Engineer: The target is the CRISPR system Cms protein Csm2 from Cyanobacteriota: MPEQIKPKQSYPPGNSRTSNPQTNTSTTQNIVEDIIKTINDLTDGLKTYPIRNLVKHAEEFGPYLKQQRLETNQVRKFLDAVNRLKADLAETGDFAKIETEVVLLKPKLAYAAARQRAAKPLGEVMSAAIDKVHSKEDFERLVQLIESIIAYHKAEGGK

The starting design is a 73-residue minibinder: SKEEVLRMIDNIQNAIKAFFPFLKAVEDNRDLLGEEELEAVARIQRATDRRIDEMFRDAERAIRRYRRRRRQQ

How does it sit?

Analyst: All structures and effects here come from comparing computed models, not from measurement. Residues numbered 77 and above are the target's; the others named are the binder's. On helix 1, I9 rests against L104, I16 against P107 and Y111, and F20 against A114. Helix 2 lays I52, F56 and I63 along the target's helical surface from T100 to Y111, while D49, D53, E60 and R67 form salt bridges.

Engineer: What about F56→Q/I63→K/R64→Y? F56 covers L104, P107 and K108, I63 meets T100 and E101, and R64 has no steady partner.

Analyst: Predicted binding is far worse, with no reliable placement of the binder. Losing two hydrophobic contact residues is a plausible cause.

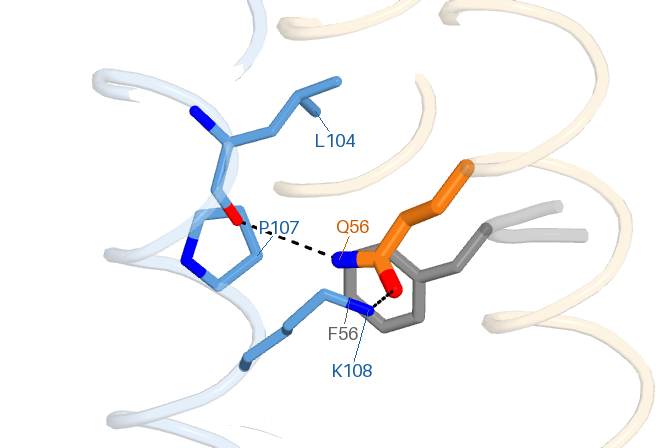
F56→Q beside L104, P107 and K108, with the old side chain gray, the new one orange and target residues blue. Only one of the repeated predictions is pictured each time, with dashes for its possible hydrogen bonds; the text counts only contacts that most of the models share.

Engineer: And I16→K/E60→W/R64→G? I16 lies on P107 and Y111, and E60 pairs with K108.

Analyst: Predicted affinity decreases sharply, and the pose is uncertain. A charge against nonpolar rings, a bulky tryptophan or a helix-loosening glycine could each contribute.

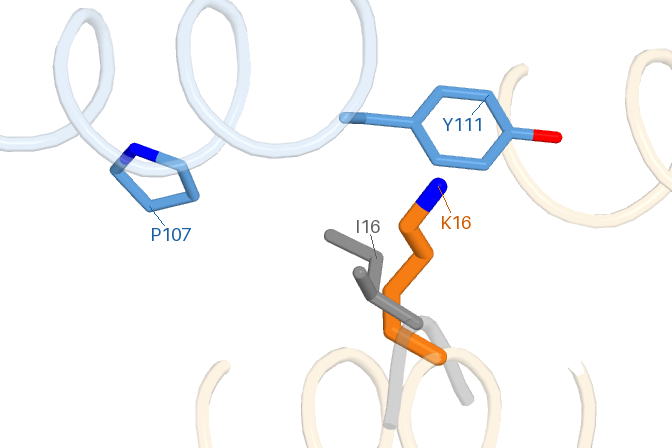
I16→K near target P107 and Y111, overlaid on the earlier pose.

Engineer: F56→W/A59→Q/R67→H? Near F56, A59 grazes L104, while R67 hydrogen-bonds to the K97 backbone and pairs with E101.

Analyst: The modelled interaction gets weaker. No dependable pose emerges, so crowding around L104 and loss of the arginine's bonds are only possibilities.

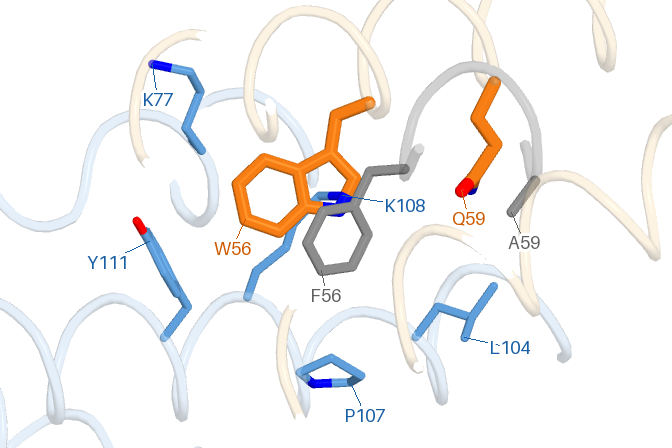
F56→W/A59→Q with target K77, L104, P107, K108 and Y111.

Engineer: How does I16→K/A59→L/E60→Y fare, changing the residues beside P107, Y111, L104 and K108?

Analyst: It is predicted to bind far worse, and cannot be placed with confidence. Both variants containing K16 suffer, which casts suspicion on it without isolating it.

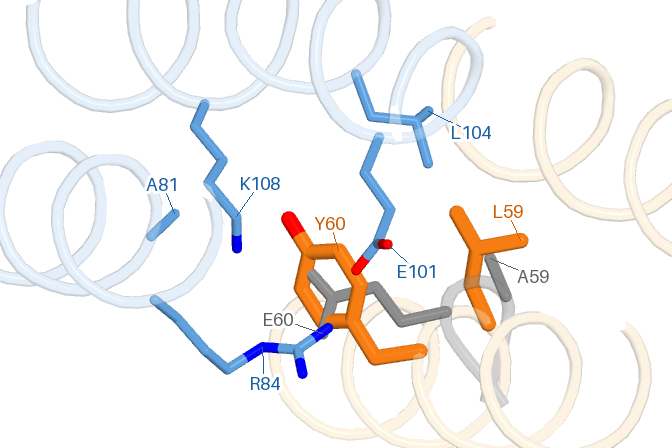
A59→L/E60→Y with target A81, R84, E101, L104 and K108.

Engineer: What does F56→D do alone, replacing the ring on L104, P107 and K108?

Analyst: Predicted affinity decreases. The pose is unresolved, but a short, charged side chain probably cannot cover leucine, proline and the lysine's hydrocarbon stem, even with a positive charge nearby.

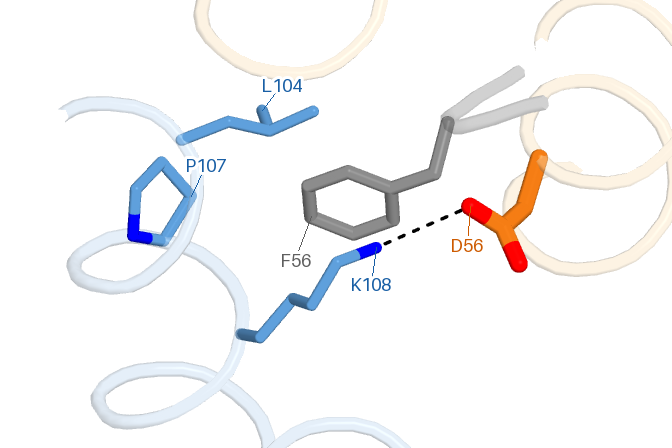
F56→D beside target L104, P107 and K108.

Engineer: And P21→A, at a helix 1 position with no steady target contact?

Analyst: Predicted binding is essentially unchanged, so the start remains the current lead. A21 also stays clear of the target, though F19 settles against Y111. Alanine usually suits helices better than proline, but brings no evident benefit here.

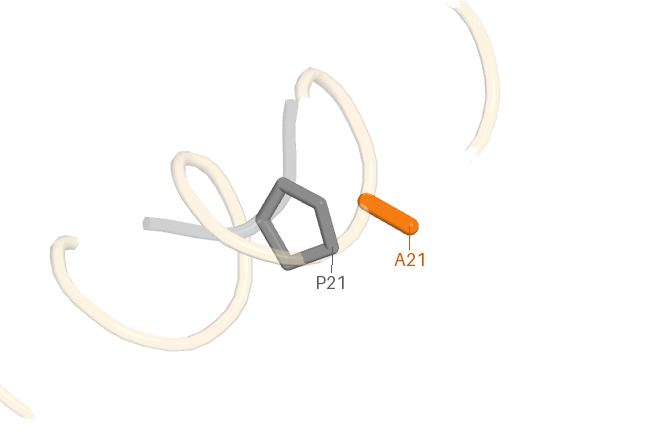
P21→A, with no target residue close enough to draw.

Engineer: F56→Q/R64→N/R71→Q? Of these, only F56 has steady contacts, on the L104 patch.

Analyst: This variant is predicted to bind worse and has no trustworthy pose. Removing the ring is the likeliest cause, given the aspartate result.

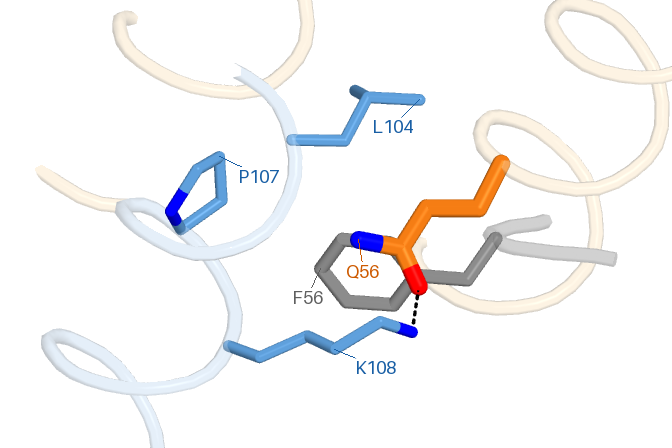
F56→Q against target L104, P107 and K108.

Engineer: What of L23→N/D49→E? L23 brushes A114, while D49 hydrogen-bonds to Y111 and pairs with R115.

Analyst: The modelled interaction gets stronger, and this becomes the current lead. N23 hydrogen-bonds to the A114 backbone, and Y111 bonds with both D53 and the backbone of E49. These polar links may explain the gain, though neither substitution is isolated.

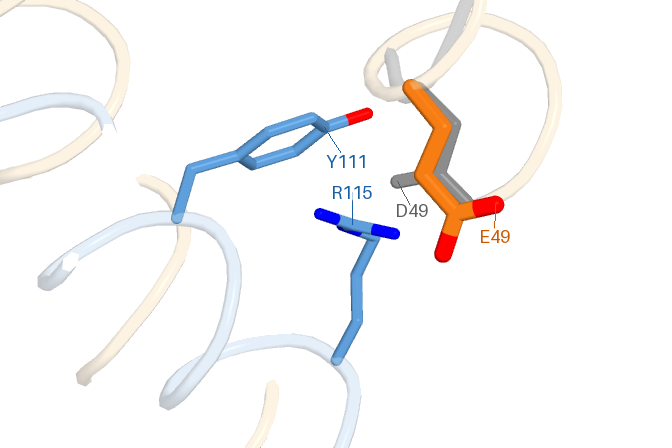
D49→E near target Y111 and R115, with the old binder overlaid on the new pose.

Engineer: On that lead, F19→Y/E54→R/E60→V? F19 lightly touches Y111 and A114, E54 has no regular partner, and E60 pairs with K108.

Analyst: Predicted affinity increases greatly, and all three are carried forward. Y19 rests on Y111, V60 skims E101 and L104, and R54 stays free. The binder shifts, gaining salt bridges from D28 to R117, D53 to K77 and R64 to E101, while V5 leaves T100 and R67 loses a bridge to D88. The benefit may lie in this overall reseating.

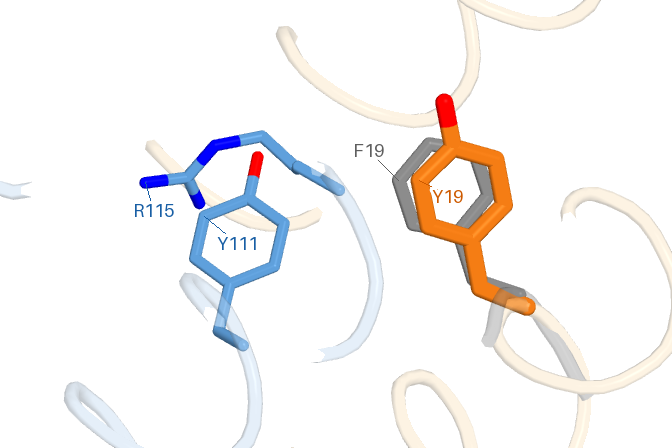
F19→Y near target Y111 and R115, with the old binder overlaid on the new pose.

Engineer: D28→K, where the helix 1 aspartate pairs with R117?

Analyst: The modelled interaction gets much weaker. K28 holds no steady contact. Reversing the charge removes the bridge and probably repels R117, suggesting that this pairing matters.

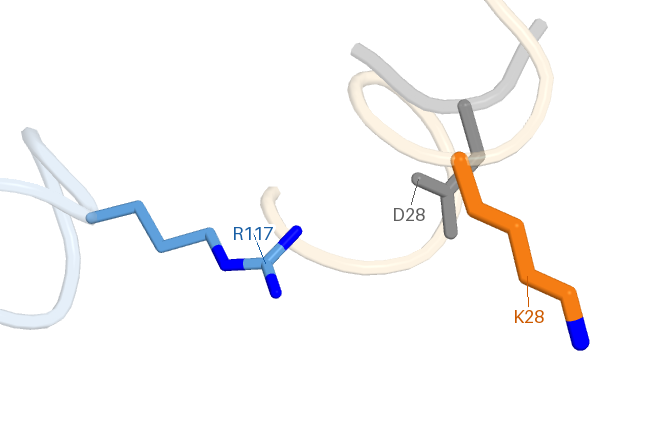
D28→K beside target R117.

Engineer: And D53→E? That aspartate pairs with K77 and hydrogen-bonds to Y111.

Analyst: Predicted affinity holds about level, so D53 stays. Glutamate keeps both links and leans on Y111, while the E49 backbone bond disappears. Either acid seems to fit.

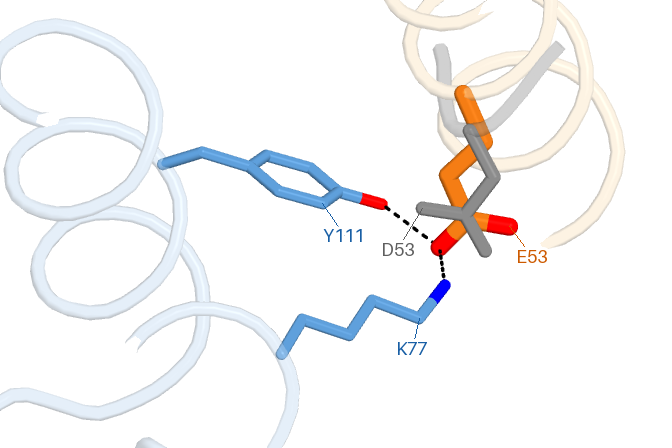
D53→E with target K77 and Y111.

Engineer: E49→D/D53→N? E49 lies against Y111 and R115 and bonds to Y111 through its backbone; D53 links to K77 and Y111.

Analyst: The pair is predicted to bind worse. D49 hydrogen-bonds to Y111 but loses the packing, and N53 merely touches K77. Shorter reach at 49 and lost charge at 53 could both matter.

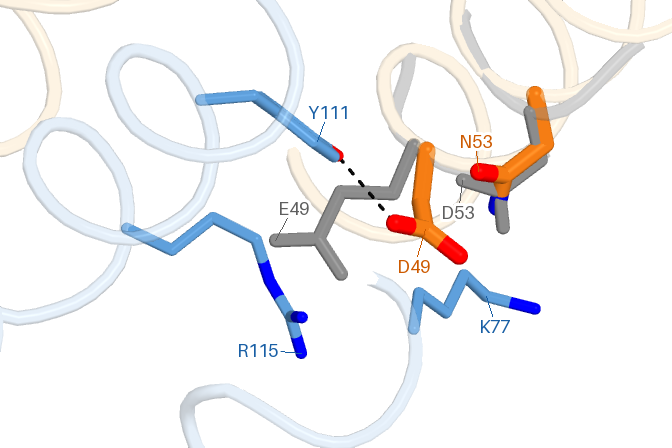
E49→D/D53→N with target K77, Y111 and R115.

Engineer: What about Y19→W/E49→Y/F56→W? All three existing residues contact Y111.

Analyst: A large decrease in predicted affinity follows, with no convincing pose. Three bigger side chains may overcrowd the space around that tyrosine.

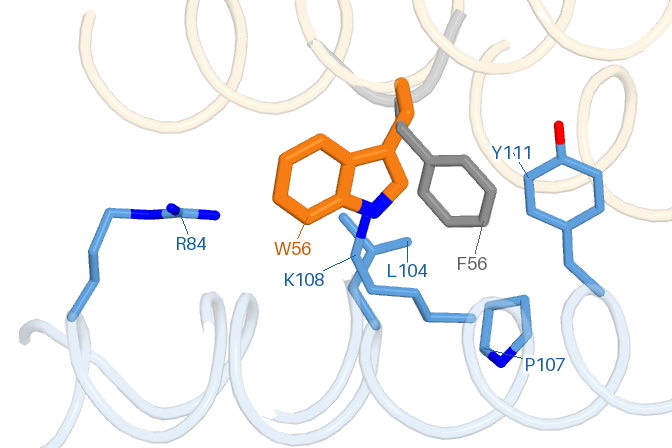
F56→W with target R84, L104, P107, K108 and Y111, overlaid on the earlier pose.

Engineer: R70→L, near the end of helix 2, where arginine has no stable contact?

Analyst: It is predicted to bind better and becomes the current lead. L70 only grazes A96. Elsewhere, K2 pairs with E99, V5 meets T100 and I9 meets V103, while the D53 and R64 salt bridges go. Leucine's own contact hardly explains the gain; closer seating of helix 1 might.

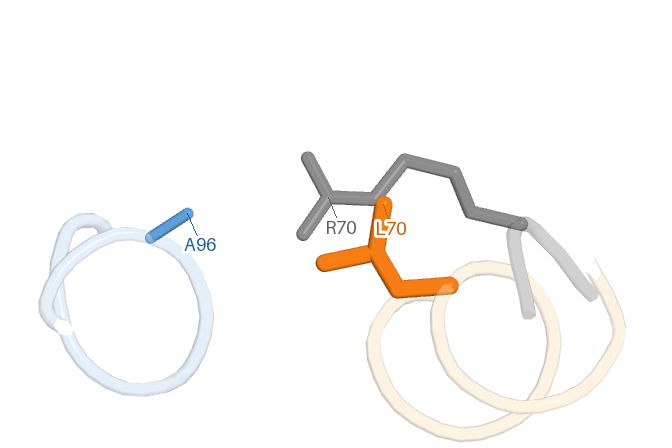
R70→L near target A96, with the old binder overlaid on the new pose.

Engineer: F56→Y/R67→K? F56 now covers L104, P107, K108 and Y111, and R67 bridges D88 and E101.

Analyst: Predicted binding is much worse. Y56 hydrogen-bonds to K108 but leaves P107 and Y111, and K67 keeps only E101. E49 gains a bridge to R115, but both it and D53 lose their hydrogen bonds to Y111. Even conservative substitutions can apparently disturb this fit.

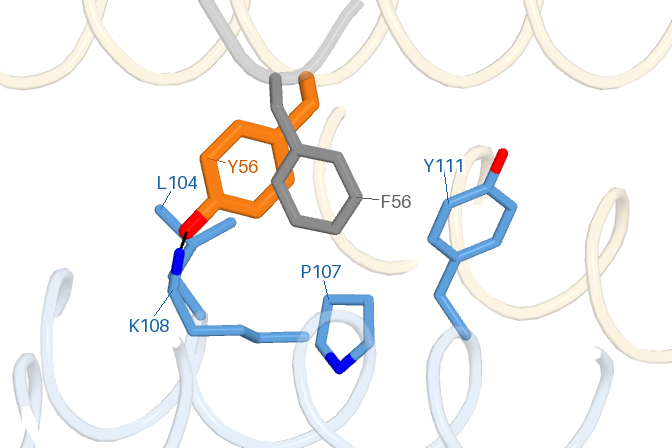
F56→Y among target L104, P107, K108 and Y111.

Engineer: And I16→Q/K24→Q/I63→V? I16 touches P107, A110 and Y111, K24 sits near the similarly charged R117, and I63 meets T100 and E101.

Analyst: The modelled interaction weakens greatly. Q16 bonds to the P107 backbone but gives up A110 and Y111, and Y19 and F20 lose some contacts. Q24 brushes R117, and V63 keeps its partners. Disrupted helix 1 packing probably outweighs any relief from charge repulsion.

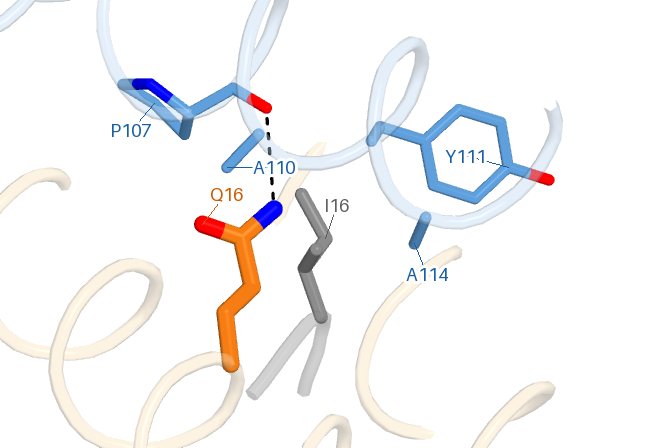
I16→Q with target P107, A110, Y111 and A114.

Engineer: I12→M/I52→L/I63→T? I12 rests on P107, I52 on Y111, and I63 on T100 and E101.

Analyst: Predicted affinity falls steeply. All three keep their partners, and T63 adds L104, so local contacts explain little. Y19 leaves Y111, and N23 and E49 lose hydrogen bonds, perhaps because altered shapes nudge the helices.

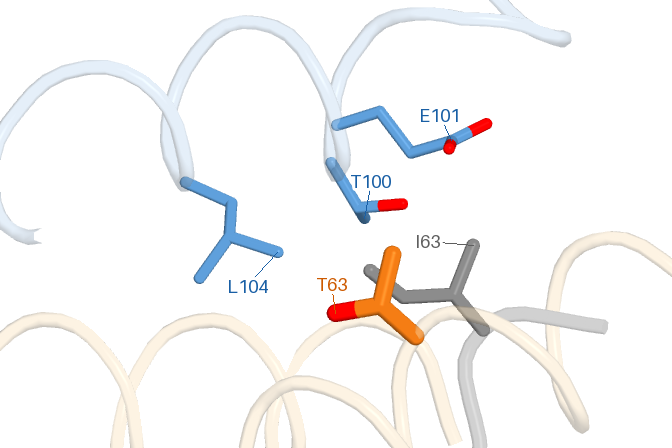
I63→T with target T100, E101 and L104.

Engineer: What does I16→A do, at the position facing P107, A110 and Y111?

Analyst: Predicted affinity increases, making this the current lead. A16 still touches A110 and Y111. I9 gains T100, Q13 gains K106 and Y19 gains A114, although the E49 backbone bond is lost. A small nonpolar residue may let helix 1 settle in a way that longer lysine and glutamine would not.

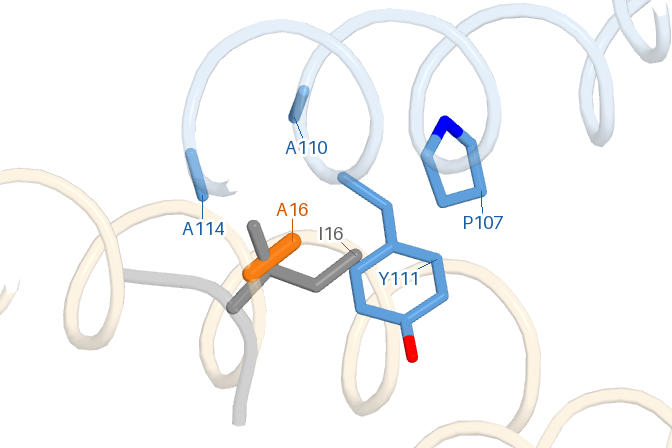
I16→A with target P107, A110, Y111 and A114.

Engineer: E49→F/F56→Y? E49 lies against Y111 and R115, and F56 spans L104, P107, K108 and Y111.

Analyst: This is predicted to bind far worse. F49 keeps its neighbours and adds A114, but Y56 again trades P107 and Y111 for a bond to K108. A16 and Y19 also lose Y111. The recurring pattern implicates the added hydroxyl, though no variant isolates it.

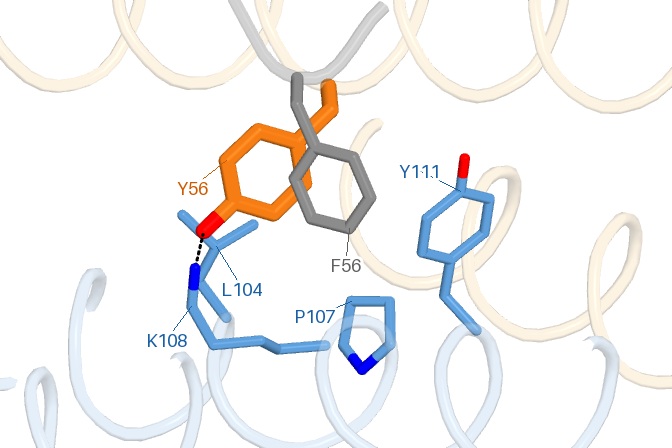
F56→Y beside target L104, P107, K108 and Y111.

Engineer: Which design comes out best overall?

Analyst: The one carrying I16→A/F19→Y/L23→N/D49→E/E54→R/E60→V/R70→L, which has a confidently modelled interface and is predicted to bind far better than the start: SKEEVLRMIDNIQNAAKAYFPFNKAVEDNRDLLGEEELEAVARIQRATERRIDRMFRDAVRAIRRYRRRLRQQ

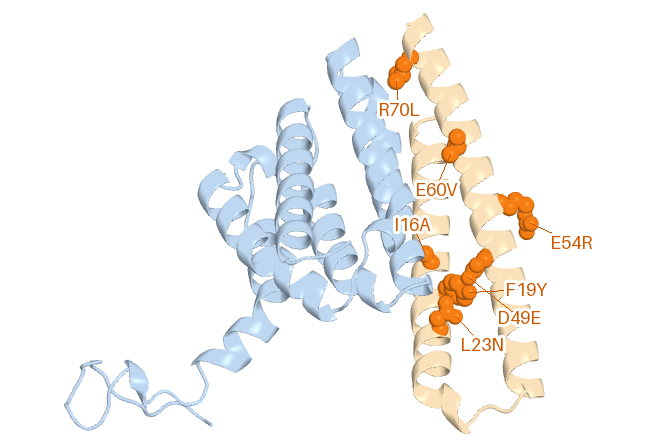
The final complex, with the target pale blue, the binder pale orange and side chains that differ from the start as orange spheres.

Engineer: So what does this target want from a binder?

Analyst: The predictions favor close, largely nonpolar cover from T100 to A114, supplied by I9, I12, F20, I52, F56 and I63. They prefer phenylalanine at 56 and a small alanine at 16. Around that core, they favor an acid at 28 facing R117, either acid at 53 beside Y111, and leucine over arginine at 70. Y19 and E49 against Y111, N23 at the A114 backbone, V60, and R67 reaching D88 and E101 also fit, though their evidence comes from combined substitutions.

They disfavor lysine at 28 and aspartate at 56. With less certainty about individual causes, they also argue against glutamine or larger rings at 56, long polar side chains at 16, and extra bulk around Y111.